What each residue does: a nanobody on a bacterial DUF1841 family protein

Let's start with the two sequences. The target is a DUF1841 family protein from Bacteria, possibly just one domain of it: MEKYDPTIAPDPVEWLELDEQERVDMAVTYHEAAKIKLPNVTLHAVVHVVVENQIAEGLQSTVRAMERLVVKDRLSRHDALHAIGSVVSEHMVAAMKTTDSNYASTAQARYDTAVDRLTAKKWKRLYG
The binder is a nanobody of 112 residues, and this is the version we start from: EVQLVESGGGLVQAGGSLRLSCVASGILYSLYSTAWYRQPPGNERDWVATIFVGGTNYADSVKGRFTVSRDNAKNTLYLQMNSLEPEDTATYYCWDMSRFIWGQGTLVTVSS

Here is the predicted structure of the unmutated complex.
Amino acid sequence: MEKYDPTIAPDPVEWLELDEQERVDMAVTYHEAAKIKLPNVTLHAVVHVVVENQIAEGLQSTVRAMERLVVKDRLSRHDALHAIGSVVSEHMVAAMKTTDSNYASTAQARYDTAVDRLTAKKWKRLYG
Amino acid sequence: EVQLVESGGGLVQAGGSLRLSCVASGILYSLYSTAWYRQPPGNERDWVATIFVGGTNYADSVKGRFTVSRDNAKNTLYLQMNSLEPEDTATYYCWDMSRFIWGQGTLVTVSS
Repeated sequence: MEKYDPTIAPDPVEWLELDEQERVDMAVTYHEAAKIKLPNVTLHAVVHVVVENQIAEGLQSTVRAMERLVVKDRLSRHDALHAIGSVVSEHMVAAMKTTDSNYASTAQARYDTAVDRLTAKKWKRLYG
Repeated sequence: EVQLVESGGGLVQAGGSLRLSCVASGILYSLYSTAWYRQPPGNERDWVATIFVGGTNYADSVKGRFTVSRDNAKNTLYLQMNSLEPEDTATYYCWDMSRFIWGQGTLVTVSS
């Protein structure tokens, strides 16, 4: 796999054969080449990689959300990645700040619920 | 399939040190959003430390004594535990928040 283009789903086998740093580096390279101005391009790239990993691994809530956001809500694949990435970002920030000893035991259920409820309208209202 | 395997647990005297490893297997491993938890005998799992691309955070009970670090080339997360106390006795788990998976755990026993 020579480069990452978020408008096209990467082949899951090729994507998963890259190590994690390669995936992050490719996502950074895409955003820099597109001249997208970001406060923290590395953090943004990590969020892309988390969502792409979930899709390639077949996490059902994320797979359903990608299909729904693109097919029903008419987002581009790149915008759908950003919408799901907003939920990922909130989850990661909460996990970083938590002192709750039970955070991890319910994290997947909370994440899956948030992603399953995600729509283009909700994303644009909350994060747009 | 991605699996997390903890190792490095054992019996150690109070005041001693121990270094735990969490090694990922499979091609999907991510070390950017991983945490250490511990489960004392007969109790619930307690959060110990989190490593995130933007930094690290520690439970108050371990601050200054425990350090989390990562080695991307080895797909390994480390927990360095210094100044161990009997209340640190627990099974230690790593948890990947992006994949929602746990390791099998490694037992640490701190004797007085």

Both chains are numbered straight through from their first residue, so the nanobody numbers follow no antibody scheme. Every structure and every binding effect I describe is computed, not measured, and whether any of these designs really binds is unknown.

Now the site. It is mostly helical. One part of the target's surface is greasy, with L43, V46, V49, V50, M92, A95 and M96. Another part is charged, with E20, R23 and E57. Further along come H91, Y103, A104, A107, Q108 and Y111. On the binder, CDR1 sits by the target's L16, E20 and V24. In CDR2, F52 lies against L43, M92 and M96, while T50 and N57 also meet M96. In CDR3, R99 forms a salt bridge with E57, and F100 sits among H91, A107, Q108 and Y111. The framework joins in too, with W47 on T99, and with Y37 and W102 on A104.

We change the binder a little at a time, always working from the best design so far, which I call the reference. Before each outcome, try to guess it.

Trial 1 pairs S30K with F100Y. In the reference, S30 in CDR1 only grazes the target's E20, while F100 in CDR3 packs against H91, A107, Q108 and Y111. Against the target, the S30K + F100Y variant is predicted to perform far worse than the reference, which stays as it was. The model gives no trustworthy placement for either new side chain. A hydroxyl added to a ring that sits in close packing may be part of the trouble, but two swaps came together and neither can be blamed alone.

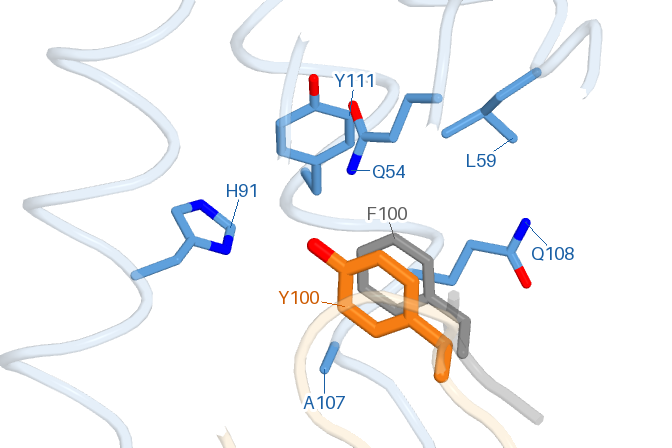
Close-up of F100Y, with the old side chain gray, the new one orange, and the target's Q54, L59, H91, A107, Q108 and Y111 blue. Here and below, any dashes link polar atoms that lie close in one sampled model; the text goes by what most predictions agree on, which may be fewer bonds.

Trial 2 pairs S98V with F100Y. The binder's S98 packs on the target's V50, and its backbone hydrogen-bonds to Q54. F100 has the same four neighbors as before. Following S98V + F100Y, binding to the target is predicted to be greatly reduced, so the reference holds. Again the new side chains can't be placed with confidence. Valine is bulkier than serine and may crowd a close-fitting spot, though the pair doesn't tell us which swap does the harm.

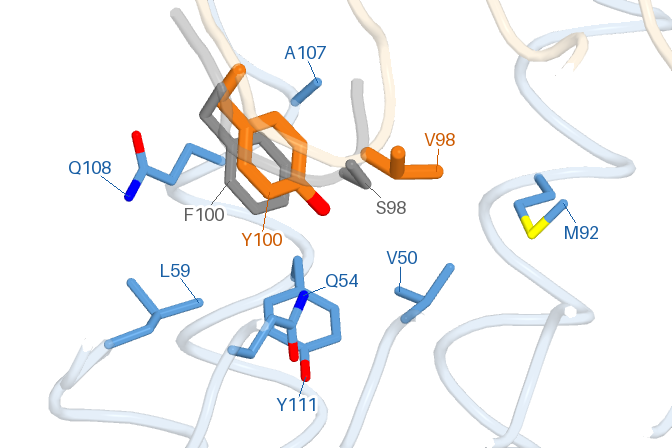
Close-up of F100Y and S98V, with the target's V50, Q54, L59, M92, A107, Q108 and Y111.

Trial 3 is a single swap, F52R, in CDR2. F52 lies on the target's L43, M92 and M96, all of them greasy. F52R likely makes the binder, by the model's estimate, much looser than the reference, and we don't keep it. The arginine has no reliable position. The likely reason is simple: a positive charge is a poor substitute for an aromatic ring on a hydrophobic patch.

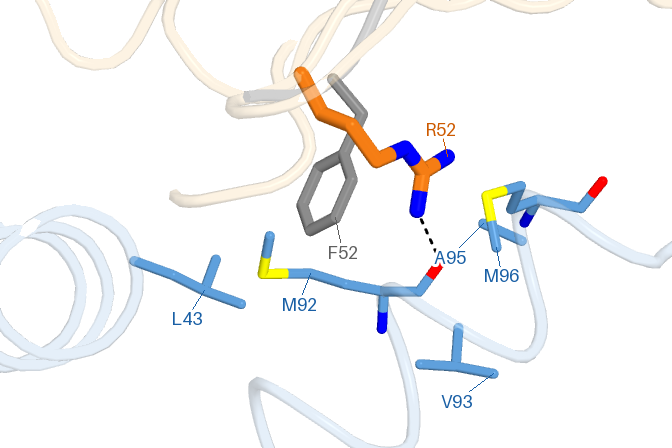
Close-up of F52R, with the target's L43, M92, V93, A95 and M96.

Trial 4 is T50N, also in CDR2. T50 packs on the target's M96. The model says T50N weakens the interface with the target, by a clear margin, and the reference is unchanged. We can't say with confidence where the asparagine goes. It is larger and more polar than threonine, which probably suits the neighborhood of a methionine less well.

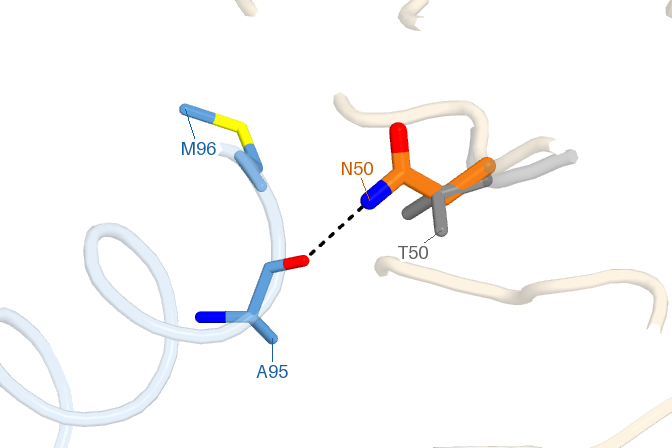
Close-up of T50N, with the target's A95 and M96.

Trial 5 joins Y29L and R99G. Y29 in CDR1 just brushes the target's E20. R99 in CDR3 does much more: it packs on E57 and forms a salt bridge with it, although the target's R23, a like charge, is close by. What happens to binding with Y29L + R99G is that it goes down sharply, in the prediction, and the reference stays. Neither new residue has a dependable pose. Glycine has no side chain to pair with E57, so the lost salt bridge is a natural suspect, but Y29L came along and the two aren't separated.

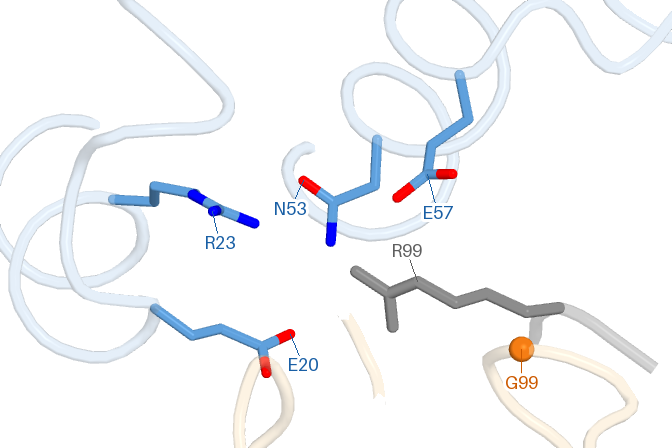
Close-up of R99G, with the target's E20, R23, N53 and E57.

Trial 6 is Y32S, in CDR1. Y32 packs on the target's E20 and V24 and hydrogen-bonds to Q21. Against the target, the Y32S variant is predicted to perform about on par with the reference, and it isn't carried forward. The serine only skims E20, and the binder's W47 also loses its contact with T99. So the tyrosine's visible contacts seem to be worth little overall, and the contacts alone don't explain why.

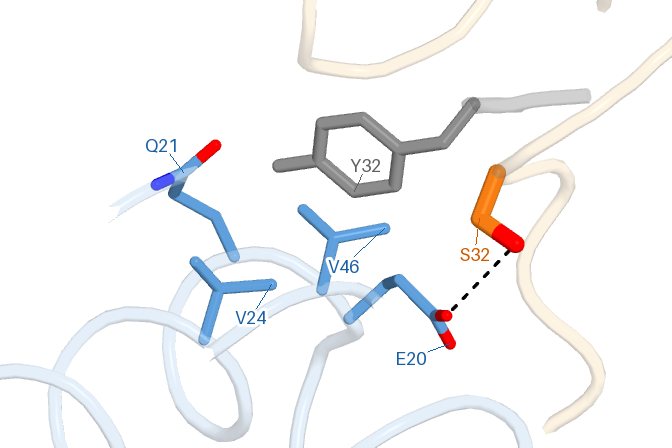
Close-up of Y32S, with the target's E20, Q21, V24 and V46.

Trial 7 is L28G, at the start of the CDR1 contact region. L28 packs on the target's L16. Following L28G, binding to the target is predicted to be enhanced, and this variant becomes the new reference. Glycine gives up the L16 contact and merely grazes R23, and W47 again loses T99. On paper that is a loss of contact, so the contacts don't account for the gain.

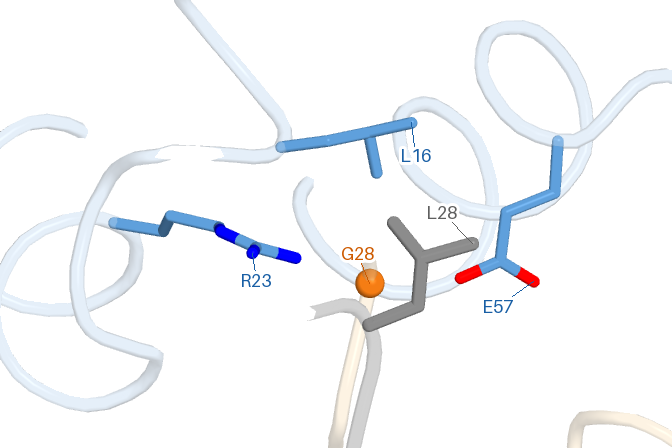
Close-up of L28G, with the target's L16, R23 and E57.

Trial 8 pairs I27V with F100Y. I27 lightly touches the target's L16, and F100 still packs on H91, A107, Q108 and Y111. I27V + F100Y likely makes the binder, as modelled, looser than the reference, so G28 remains our only change. This time the tyrosine can be seen: it keeps A107, Q108 and Y111, picks up L59, and loses H91. The backbone hydrogen bond from the binder's M97 to H91 goes as well. V27 still makes only light contact, with L16 and E17. The disturbance around H91 may explain the drop, though the two swaps are still tied together.

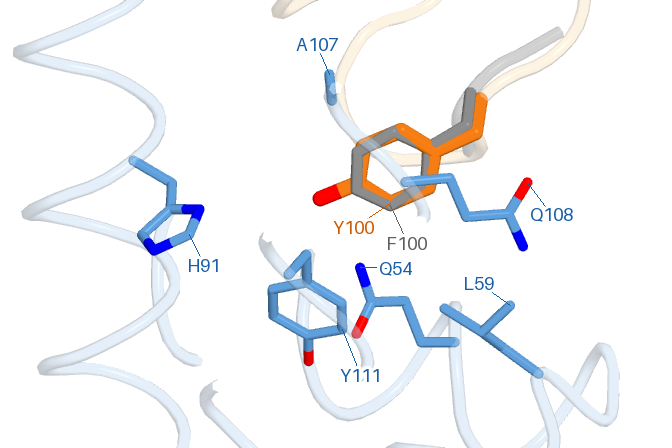
Close-up of F100Y, with the target's Q54, L59, H91, A107, Q108 and Y111.

Trial 9 is N57H, in CDR2. The side chain of N57 hydrogen-bonds to the backbone of the target's M96. The model says N57H leaves the interface with the target about as strong as it was, and the reference stays put. The histidine packs on M96 instead, I27 gains E17, and T50 loses M96. The likely story is a trade, one hydrogen bond for packing by a flat ring.

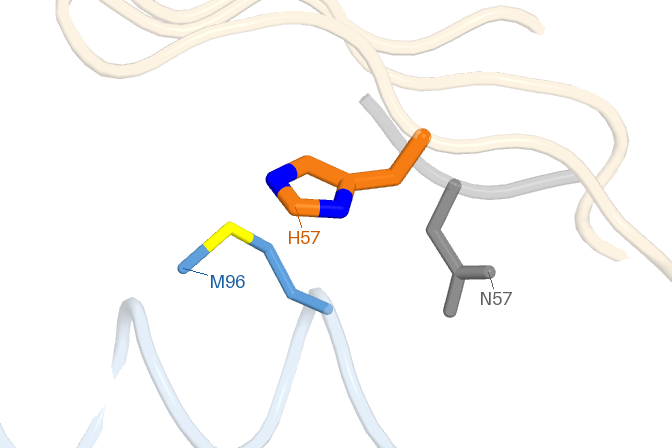
Close-up of N57H, with the target's M96.

Trial 10 is G55R, also in CDR2. G55 has only a faint contact with the target's M96. What happens to binding with G55R is that it goes up, according to the prediction, and the variant is the new reference. Yet the arginine touches M96 just as faintly, and the only other change is that I27 now packs on E17. The contacts leave this gain unexplained.

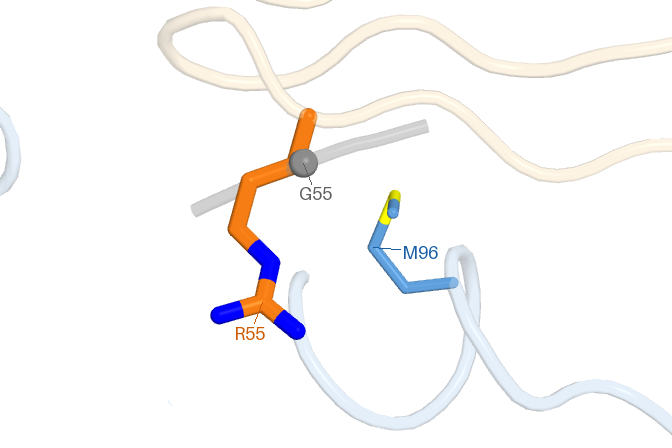
Close-up of G55R, with the target's M96.

Trial 11 returns to CDR2 with F52N. In the present reference, F52 packs on the target's L43, V46, M92 and M96. Against the target, the F52N variant is predicted to perform worse than the reference, which stays. Asparagine keeps only M96. V53 picks up L43 and W47 picks up T99, but W47 loses a backbone hydrogen bond with S101, and R99 no longer packs on E57. A small polar side chain probably can't cover this greasy patch.

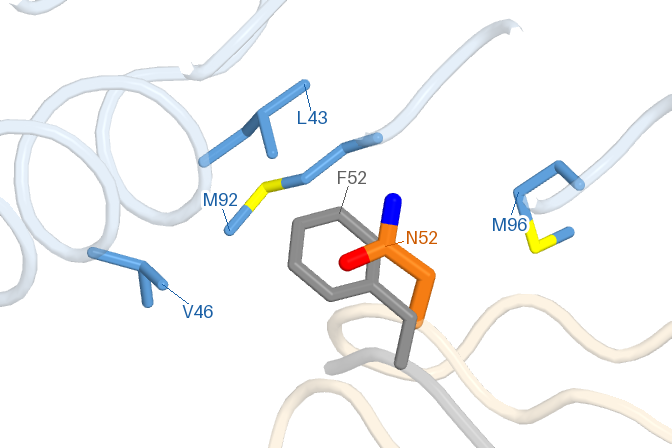
Close-up of F52N, with the target's L43, V46, M92 and M96.

Trial 12 joins L31P and Y32L, neighbors in CDR1. L31 has no steady contact with the target, and Y32 packs on E20 and V24. Following L31P + Y32L, binding to the target is predicted to be enhanced, and both swaps are carried forward. L32 keeps E20 and V24 and adds V46 and V49, while P31 only brushes E20. A greasy side chain among valines makes sense, but the proline may contribute too, and this trial can't split the credit.

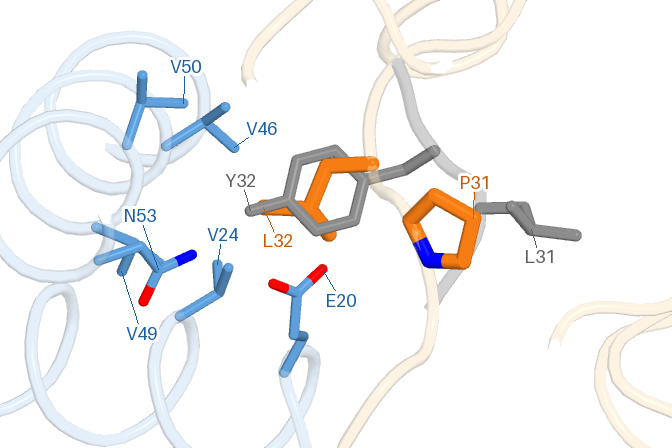
Close-up of Y32L and L31P, with the target's E20, V24, V46, V49, V50 and N53.

Trial 13 is F52I. The phenylalanine has the same four greasy neighbors, L43, V46, M92 and M96. F52I likely makes the binder neither tighter nor looser than the reference, in the model's view, and isn't adopted. Isoleucine holds on to M92 and M96 but lets go of L43 and V46, and the binder's S33 and M97 both lose M92. Being hydrophobic is probably what lets it hold level despite the smaller reach.

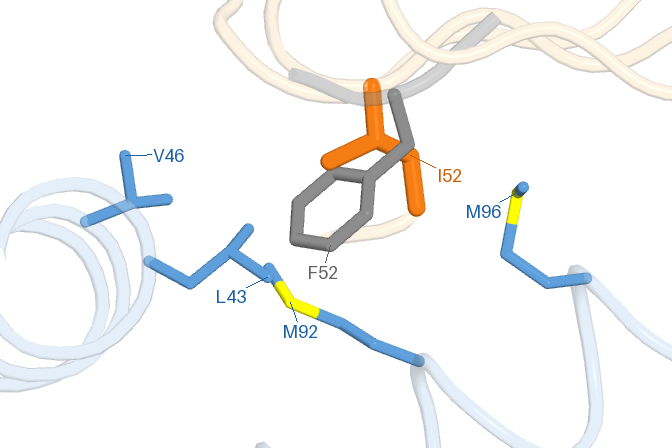
Close-up of F52I, with the target's L43, V46, M92 and M96.

Trial 14 is F100Y on its own. F100 packs on the target's H91, A107, Q108 and Y111. The model says F100Y greatly weakens the interface with the target, and the reference is kept. The tyrosine retains A107, Q108 and Y111 but not H91. M97 loses both its backbone hydrogen bond to H91 and its packing on M92, and S33 loses M92 too. One added hydroxyl is the whole change, so the likely cause is that this pocket has no good place for it.

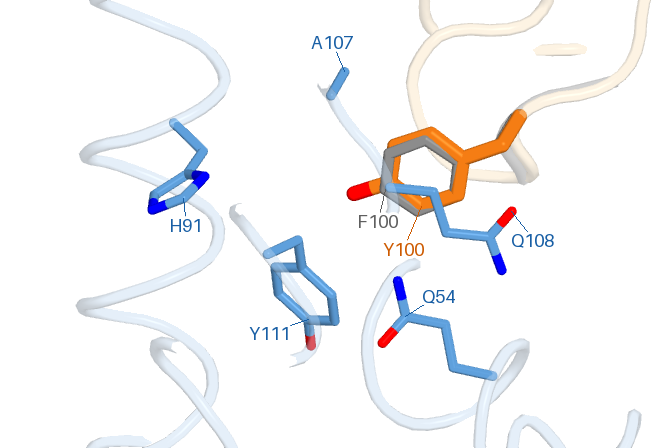
Close-up of F100Y, with the target's Q54, H91, A107, Q108 and Y111.

Trial 15 is G28D, in CDR1. The backbone of G28 now hydrogen-bonds with the backbone of the target's E20, and also to R23. What happens to binding with G28D is that it goes down by a large step, again as predicted, and glycine stays in the reference. The aspartate has no steady contact with the target, and I27 loses E17. Losing those backbone hydrogen bonds is the likeliest reason, and a negative charge near E20 may not help.

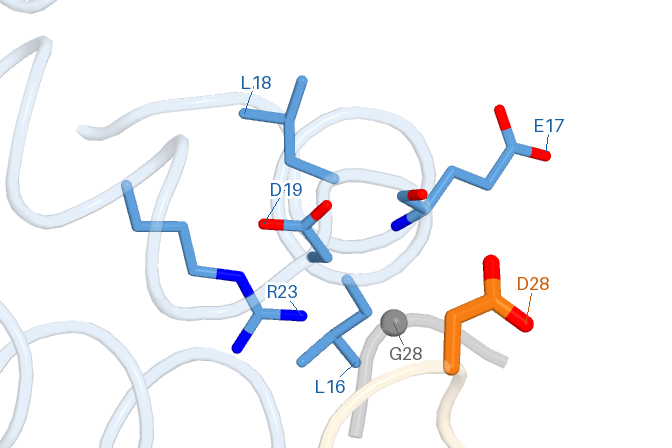
Close-up of G28D, with the target's L16, E17, L18, D19 and R23.

Trial 16 joins S33V in CDR1 with S98G in CDR3. S33 packs on the target's M92. S98 packs on V50, and its backbone hydrogen-bonds to Q54. Against the target, the S33V + S98G variant is predicted to perform better than the reference, and it takes over that role. V33 still packs on M92, and G98 gives up V50 but keeps the backbone bond to Q54. Elsewhere E44 gains N102, W47 gains M96 and W95 gains H91, while I27 loses E17 and N57 loses its hydrogen bond to M96. Valine is a greasier partner for methionine, which may help, but the two swaps aren't told apart.

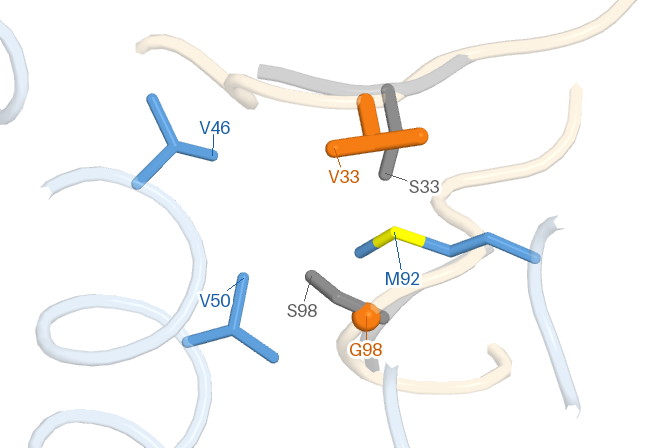
Close-up of S98G and S33V, with the target's V46, V50 and M92.

Trial 17 is M97W, in CDR3. M97 packs on the target's M92, and its backbone hydrogen-bonds to H91. Following M97W, binding to the target is predicted to be greatly reduced, and the methionine stays. The tryptophan does find partners, V88, H91, M92 and Y111, but the backbone bond to H91 is gone. W95 and F100 both lose H91, and L32 loses E20. The likely reason is size: the larger side chain seems to push its neighbors out of place.

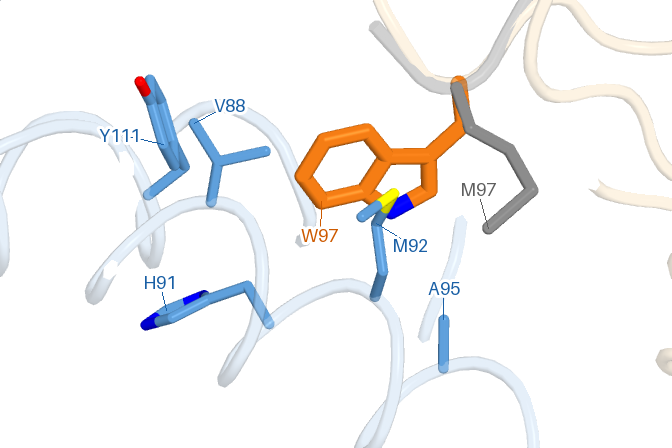
Close-up of M97W, with the target's V88, H91, M92, A95 and Y111.

Trial 18 is V53A, in CDR2. V53 packs on the target's T42 and V46. V53A likely makes the binder, on the model's reckoning, tighter than the reference, so it is carried forward. Alanine packs on L43 instead, W47 gains T98, and E44 loses N102. A smaller side chain may settle more easily here, but the contacts shift both ways and don't settle the matter.

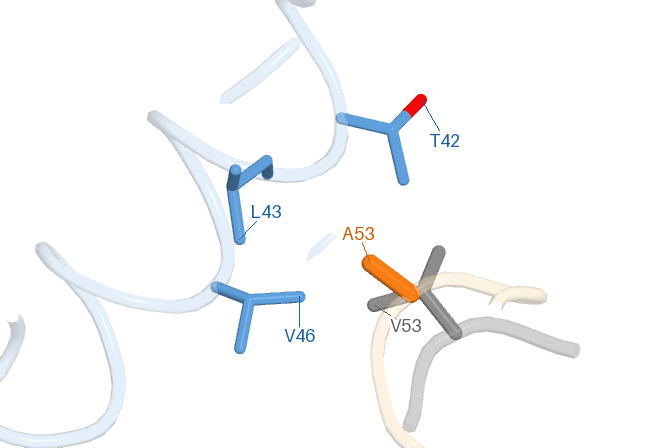
Close-up of V53A, with the target's T42, L43 and V46.

That leaves us with the overall best design, which is the reference after V53A. Compared with the start it carries L28G, L31P, Y32L, S33V, V53A, G55R and S98G, and it is predicted to bind far better than the starting nanobody. Its sequence is: EVQLVESGGGLVQAGGSLRLSCVASGIGYSPLVTAWYRQPPGNERDWVATIFAGRTNYADSVKGRFTVSRDNAKNTLYLQMNSLEPEDTATYYCWDMGRFIWGQGTLVTVSS

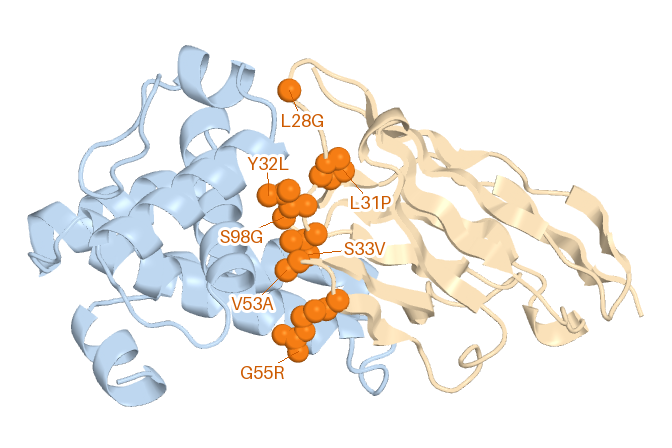
The whole final complex, with the target pale blue, the binder pale orange, and the side chains that differ from the start shown as orange spheres.

So what does this target want from a binder, as far as the predictions go? At position 52 they favor a hydrophobic side chain over L43 and M92: phenylalanine and isoleucine come out level, asparagine is worse, and arginine is far worse. At position 100 they favor phenylalanine. Tyrosine falls short every time it appears, including on its own, so avoid a hydroxyl there. At position 97, keep methionine, whose backbone bonds to H91, and avoid the bulk of tryptophan.

At position 28, glycine is favored over both leucine and aspartate. Position 50 does better with threonine than with asparagine beside M96. Position 57 is more forgiving, since asparagine and histidine come out about even.

Other lessons need more caution. Leucine at 32 and valine at 33 fit the greasy surface, but each arrived with a partner. At 98, small glycine sits in the best design and valine appears in a poor one, again never alone. R99 forms salt bridges with E20 and E57 in the final model, so a positive charge there looks worth keeping, though its removal was tested only alongside another swap. Alanine at 53 and arginine at 55 are favored for reasons the contacts don't make clear. W95, Y37 and W102 also line the interface, against H91, A95, A104 and A107, but they were never changed, so how much they matter is still an open question.